How does a nanobody hold on to a surface where greasy side chains lie among charged and polar ones? It has to cover the nonpolar parts while leaving the charges either a partner or access to water. Our target is an RpiB/LacA/LacB family sugar-phosphate isomerase from an unclassified Spiroplasma, possibly just one domain of it. Nothing here is measured in a lab: structures and outcomes alike are computed.

Here is the target: MKIAIGALNVSKEYYEELVKFIEKELKLTVSSKFVDENIVKVNKKINSLLENKFVDLAVMIEPFGIASFMIGSKNKNVICAPACDELTAKMTKRHNNSNLLIIASAITGLEMAKQISKNFLTTPYDGGRHQVRVDMLKSLLEGE

And here is the starting nanobody: EVQLVESGGGLVQAGGSLRLSCVASGILVEEDVLAWYRQPPGNERDWVATIYQDETKYADSVKGRFTVSRDNAKNTLYLQMNSLEPEDTATYYCWDFDNRIWGQGTLVTVSS

Predicted structure:
Amino acid sequence: MKIAIGALNVSKEYYEELVKFIEKELKLTVSSKFVDENIVKVNKKINSLLENKFVDLAVMIEPFGIASFMIGSKNKNVICAPACDELTAKMTKRHNNSNLLIIASAITGLEMAKQISKNFLTTPYDGGRHQVRVDMLKSLLEGE
Amino acid sequence: EVQLVESGGGLVQAGGSLRLSCVASGILVEEDVLAWYRQPPGNERDWVATIYQDETKYADSVKGRFTVSRDNAKNTLYLQMNSLEPEDTATYYCWDFDNRIWGQGTLVTVSS
């Protein structure tokens, strides 16, 4: 499993601690790391990597998460989830096959973000009947 | 301003080889997710290959015959096409997934 993690410059320290947790404590590979001041540029990169399967999952860290959610929602191959608690992070993976986690660093404490990331990155997708809904959601963007 | 310019197309005999180039400006070829597509006459554009960093992906129809590479110093993406078949006849396009920009295309004609 390959992971991309992106952040805005203003969230750099938060980002560094979360990367450290994912690599050292979860023992997961972060194959792509981006920190920039341009929120559109970072999200375009993350969306391109997910779309082309160069990474399987991604985490985007920014103060409020709203712009990243809006950008990710425009890409049919990205199922983005702004999660602020452990259960939401788990259920968005189980039921929606989310591949992009958005963490609002100004709102969500770092210790909670570690638990959110753990649940998101390590919980498998349930598939089955949920795929029908996921396919319907993707088709809303199908129109060229 | 992002711009992609393809070149290297032409007429080639079946079994032959050809190398296409895509010169980029406004981006660095080592930073973006870049791809080759092709459009056969009267058909839709088909995905050929995608490259990011040291990782490449190929359509089944071209695996083993086509190789994508890049030269970072020249800011250029390449498509090496070997063992060409008449079915490879198409206009070949360079695509930037990050910026969603196409090049103008270069025509490859493979004669039998």

Numbering is sequential along each chain, with no antibody scheme. At the outset, the binder's Val33, Thr50, Tyr52, Glu55 and Lys57 surround target Phe54. Its Asp32 and Asp98 pair with target Lys45, Glu55 with target Lys2, and Arg100 with target Glu51. Each variant is compared with the parent, the best design so far.

## Positions 31 and 32

With Glu31Gly and Asp32Asn in CDR1, predicted engagement with the target intensifies. Glycine keeps the backbone hydrogen bond to target Lys45, which needs no side chain, while asparagine trades a salt bridge to that lysine for a hydrogen bond. The loop apparently can spare its two negative charges. This variant becomes the parent.

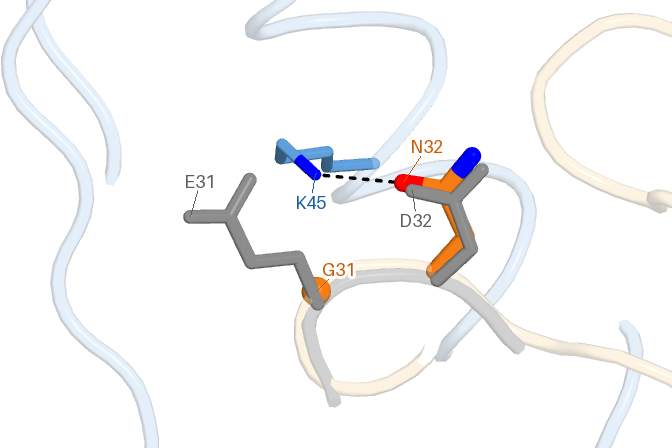
Glu31Gly and Asp32Asn beside target Lys45, with old side chains gray, new ones orange and target residues blue. Each close-up shows one of several predicted models, with close polar atoms joined by dashes; the text counts only contacts that most of the models share.

## Positions 52 and 99

Tyr52Ile with Asn99Gln raises a flag: a large predicted affinity loss. In the parent, CDR2's Tyr52 lies against target Leu49 and Phe54, whereas CDR3's Asn99 only grazes target Lys44. The variant cannot be placed reliably, so I can only suspect the missing ring.

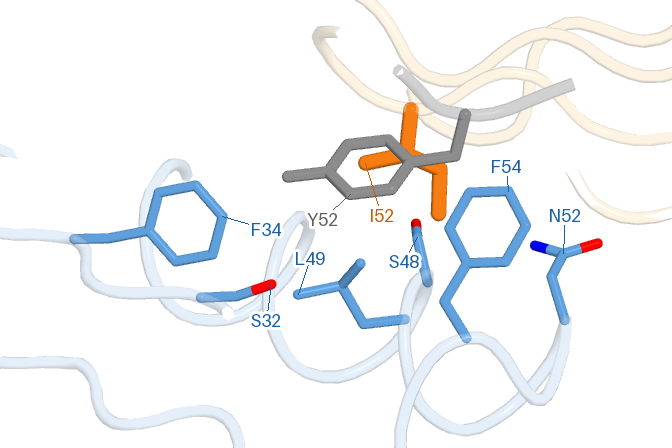
Tyr52Ile among target Ser32, Phe34, Ser48, Leu49, Asn52 and Phe54.

## Positions 51 and 57

Ile51Phe and Lys57Val, both in CDR2, are predicted to give much lower affinity. Ile51 hardly reaches target Phe54, but Lys57 rests along target Lys53 and Phe54. No dependable complex emerges. Valine may be too short, or phenylalanine may crowd the binder's own fold.

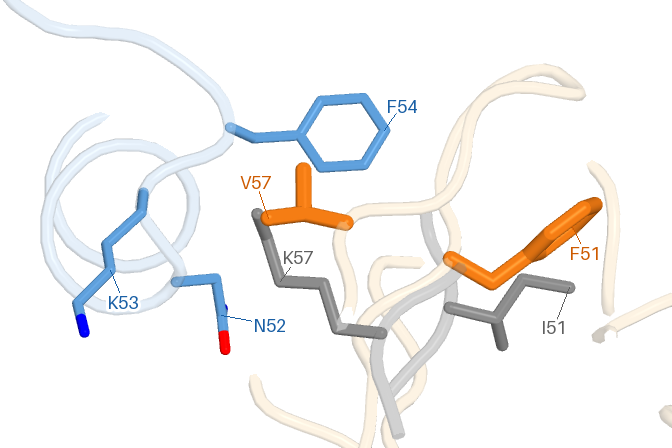
Lys57Val and Ile51Phe near target Asn52, Lys53 and Phe54.

## Positions 98 and 99

Against the parent, the CDR3 variant Asp98Ala with Asn99Asp wins on predicted affinity. Asp98's salt bridge to target Lys45 and hydrogen bonds to Ser48 give way to alanine nestling against target Lys44, which Asp99 merely brushes. CDR1 lets go of Lys45 too.

Meanwhile, binder Val33 reaches target Leu49, Tyr52 hydrogen-bonds to target Ser32, and Lys57 exchanges packing against target Lys53 for a hydrogen bond to Asn52's backbone. My reading is that the binder settles into a better fit. Both replacements carry forward.

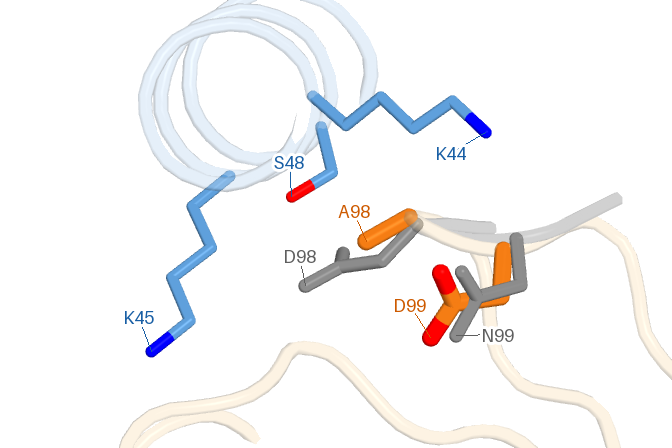
Asp98Ala and Asn99Asp with target Lys44, Lys45 and Ser48.

## Positions 50 and 98

With Thr50Tyr and Ala98Trp, the design is expected to rank far below the parent as a binder. Small side chains touching target Phe54 and Lys44, respectively, become large rings, and the docking turns uncertain. Crowding at either spot is plausible.

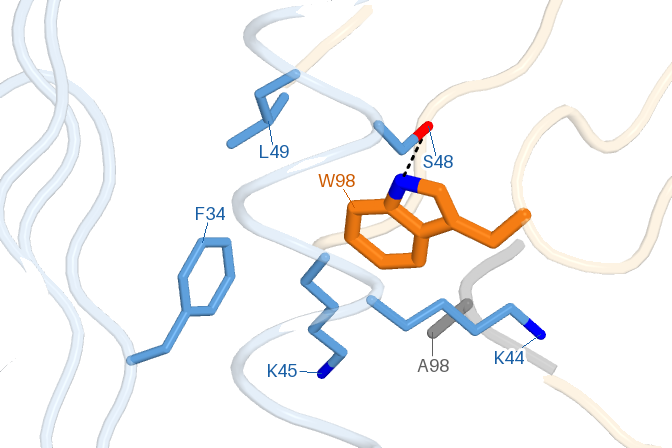
Ala98Trp near target Phe34, Lys44, Lys45, Ser48 and Leu49.

## Positions 52 and 55

Under Tyr52Ile and Glu55Leu, modelled engagement fades sharply. Isoleucine cannot make Tyr52's hydrogen bond to target Ser32, nor leucine Glu55's salt bridge to target Lys2. With no trustworthy complex to inspect, I infer that grease alone is a poor substitute here.

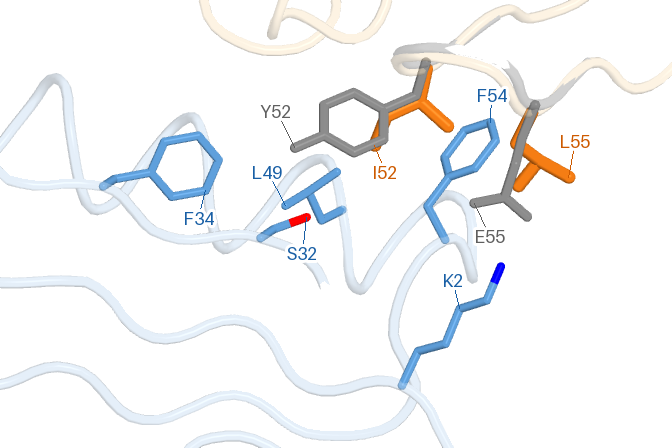
Tyr52Ile and Glu55Leu, laid onto the parent's pose, with target Lys2, Ser32, Phe34, Leu49 and Phe54.

## Positions 33 and 52

Val33Leu with Tyr52Glu draws a flag for a steep drop in predicted affinity. CDR1's Val33 fits among target Ser48, Leu49, Asn52 and Phe54, sharing the nonpolar pair with Tyr52. Again the placement is unresolved. Leucine may overfill that space, and glutamate would bring charge to a greasy patch.

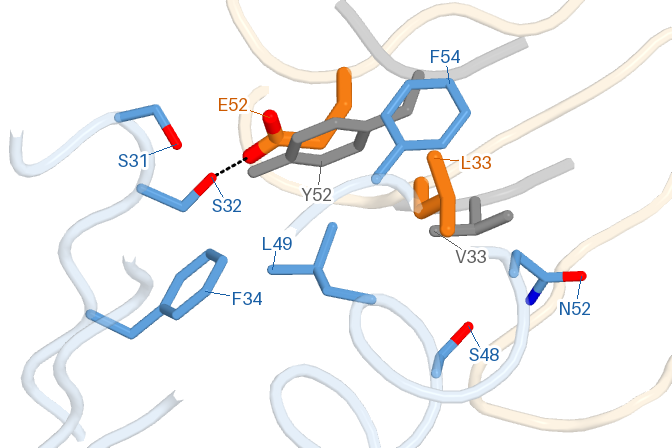
Tyr52Glu and Val33Leu with target Ser31, Ser32, Phe34, Ser48, Leu49, Asn52 and Phe54.

## Positions 50 and 97

With Thr50Ile and Phe97Thr, computed affinity stays about the same. Isoleucine keeps target Phe54 and adds Asn52. In CDR3, threonine swaps the ring's contact with target Glu51 and Asn52 for a hydrogen bond to Ser48, which binder Val33 stops touching. Gains and losses may cancel, and the parent stays.

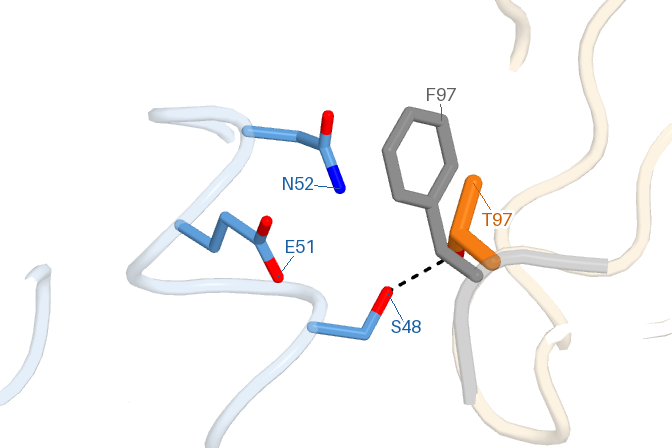
Phe97Thr beside target Ser48, Glu51 and Asn52.

## Positions 28 and 57

Leu28Glu with Lys57Arg beats the parent on predicted affinity. Position 28, in CDR1, has no lasting target contact either way. Arginine, like lysine, hydrogen-bonds to the backbone of target Asn52 and Lys53 and leans on Phe54, while binder Phe97 leaves target Glu51. Arginine's broad, flat tip may suit backbone carbonyls, but the contacts don't explain the gain. This is the new parent.

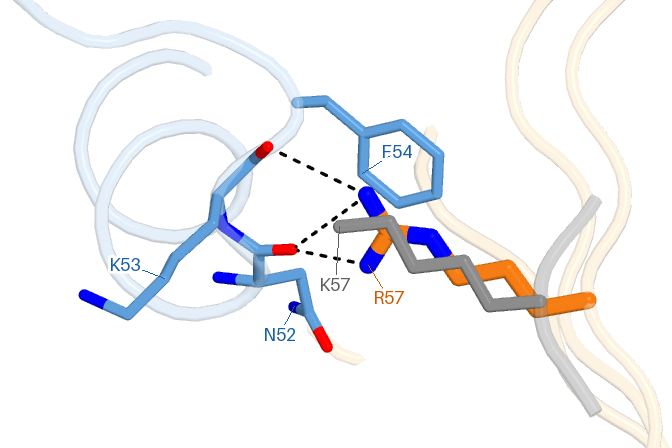
Lys57Arg with target Asn52, Lys53 and Phe54.

## Positions 51 and 97

With Ile51Val and Phe97Val, the design is expected to rank below the parent. Position 51 still only skims target Phe54, while Val97 meets target Ser48 instead of Asn52. Perhaps valine, offering neither a ring's coverage nor threonine's hydroxyl, gets less from this polar helix face.

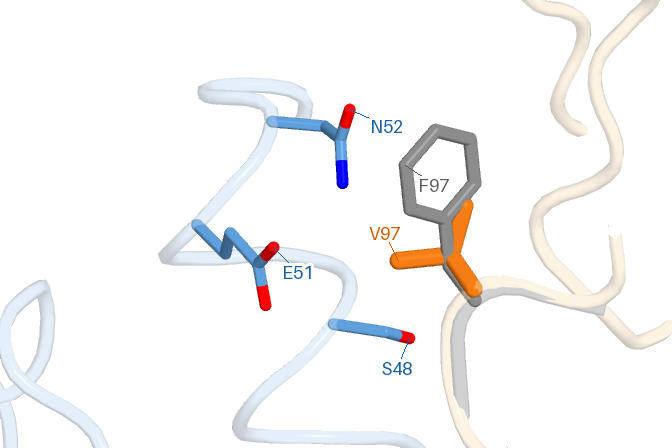
Phe97Val near target Ser48, Glu51 and Asn52.

## Positions 33 and 55

With Val33Thr and Glu55Arg, predicted engagement weakens greatly. Threonine keeps target Asn52 and Phe54 but loses Ser48 and Leu49. Arginine still touches Phe54 and hydrogen-bonds to its backbone, yet puts positive charge beside target Lys2, where a salt bridge stood.

Binder Thr50 and Phe97 gain contacts with target Asn52 and Glu51, respectively, but the links from Tyr52 to target Ser32 and Arg57 to the Lys53 backbone break. So does a salt bridge that the parent's Asp99 now makes with target Lys44. Repulsion and poorer nonpolar contact could both contribute.

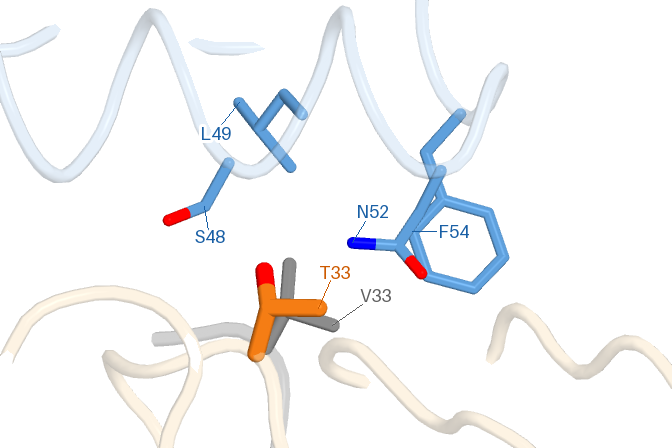
Val33Thr among target Ser48, Leu49, Asn52 and Phe54.

## Positions 31 and 97

The flag on Gly31Ala with Phe97Ile is a major loss of predicted affinity. Alanine, like glycine, scarcely meets target Phe34 and Lys45. Ile97 only grazes target Ser48 and Asn52, binder Val33 loses both, and Asp99's salt bridge goes. The loosening may start from the missing ring or a less flexible CDR1.

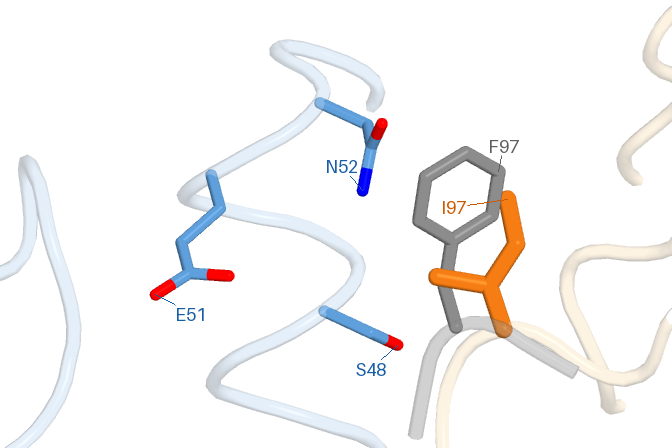
Phe97Ile with target Ser48, Glu51 and Asn52.

## Positions 57 and 97

Arg57Thr with Phe97Tyr is predicted to lower affinity. Tyrosine preserves the ring's contact with target Asn52, but threonine retains none of arginine's hold on target Asn52, Lys53 and Phe54. Lost reach at 57 is the simpler explanation.

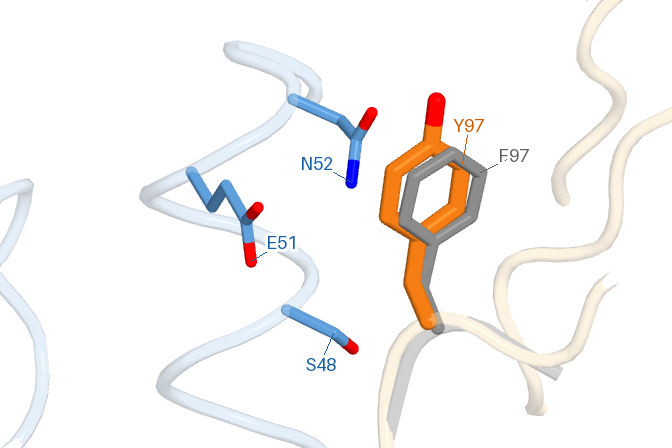
Phe97Tyr beside target Ser48, Glu51 and Asn52.

## Positions 50 and 98 revisited

Against the parent, Thr50Glu with Ala98Leu loses heavily on predicted affinity. Glutamate still touches target Phe54, and leucine adds target Lys45 to alanine's Lys44, so the contacts alone don't account for it. Burying a charge against a ring may be costly, as may extra bulk at 98.

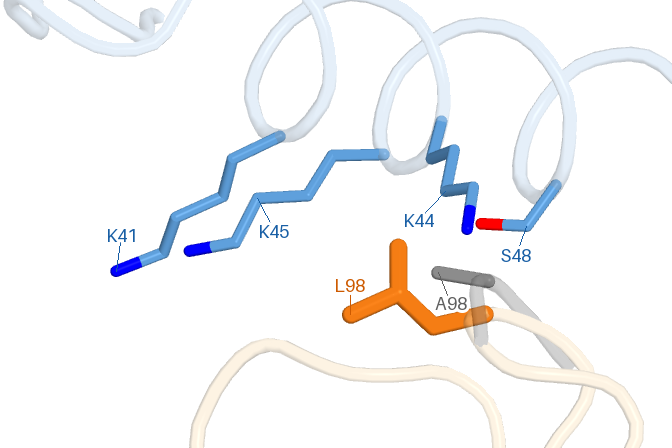
Ala98Leu near target Lys41, Lys44, Lys45 and Ser48.

## Positions 52 and 57

With Tyr52Met and Arg57Ile, the design is expected to rank far beneath the parent. Methionine keeps target Phe54 but drops Leu49 and Ser32, and isoleucine forfeits all of arginine's contacts. Binder Val33 leaves target Ser48 and Asn52, and Glu55 leaves Phe54. New hydrogen bonds, from binder Asn32 to target Lys45 and binder Gln53 to the target Lys33 backbone, apparently cannot compensate.

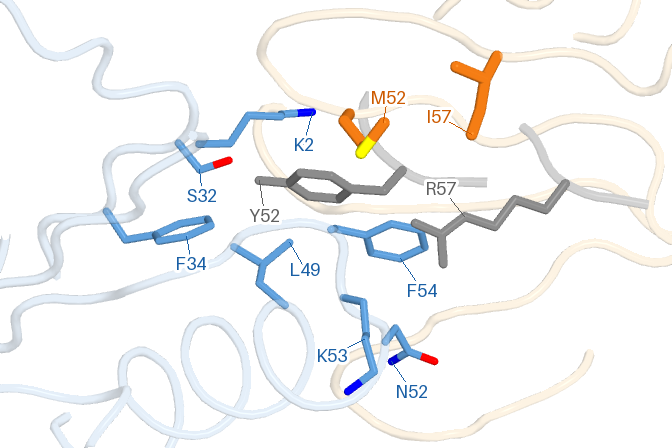
Tyr52Met and Arg57Ile with target Lys2, Ser32, Phe34, Leu49, Asn52, Lys53 and Phe54.

## What this target wants

The best design carries Leu28Glu, Glu31Gly, Asp32Asn, Lys57Arg, Asp98Ala and Asn99Asp. It is predicted to bind far better than the start, with a confidently modelled interface.

Its sequence is: EVQLVESGGGLVQAGGSLRLSCVASGIEVEGNVLAWYRQPPGNERDWVATIYQDETRYADSVKGRFTVSRDNAKNTLYLQMNSLEPEDTATYYCWDFADRIWGQGTLVTVSS

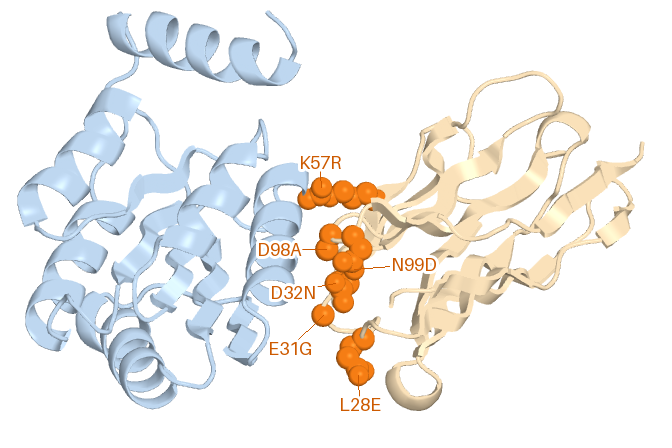
The whole final complex, target pale blue and binder pale orange, with side chains that differ from the start as orange spheres.

Because replacements always come in pairs, each single preference is an inference. The predictions favor a close fit around target Leu49 and Phe54: compact, nonpolar valine at binder position 33, threonine or perhaps isoleucine at 50, and tyrosine at 52, whose ring covers both residues while its hydroxyl reaches target Ser32. At 57 they favor a long hydrogen-bond donor, such as arginine, for the backbone of target Asn52 and Lys53.

Around that center, they favor matched charges: binder Glu55 with target Lys2, Asp99 with target Lys44, and Arg100, never varied, with target Glu51. Salt bridges to target Lys45 appear dispensable. Alanine suits binder position 98, and phenylalanine suits 97, although threonine there holds level alongside Ile50.

The predictions argue against giving up Tyr52, shortening 57, putting a large ring or a charge at 50, adding bulk at 98, using valine or isoleucine at 97, and facing target Lys2 with a positive charge.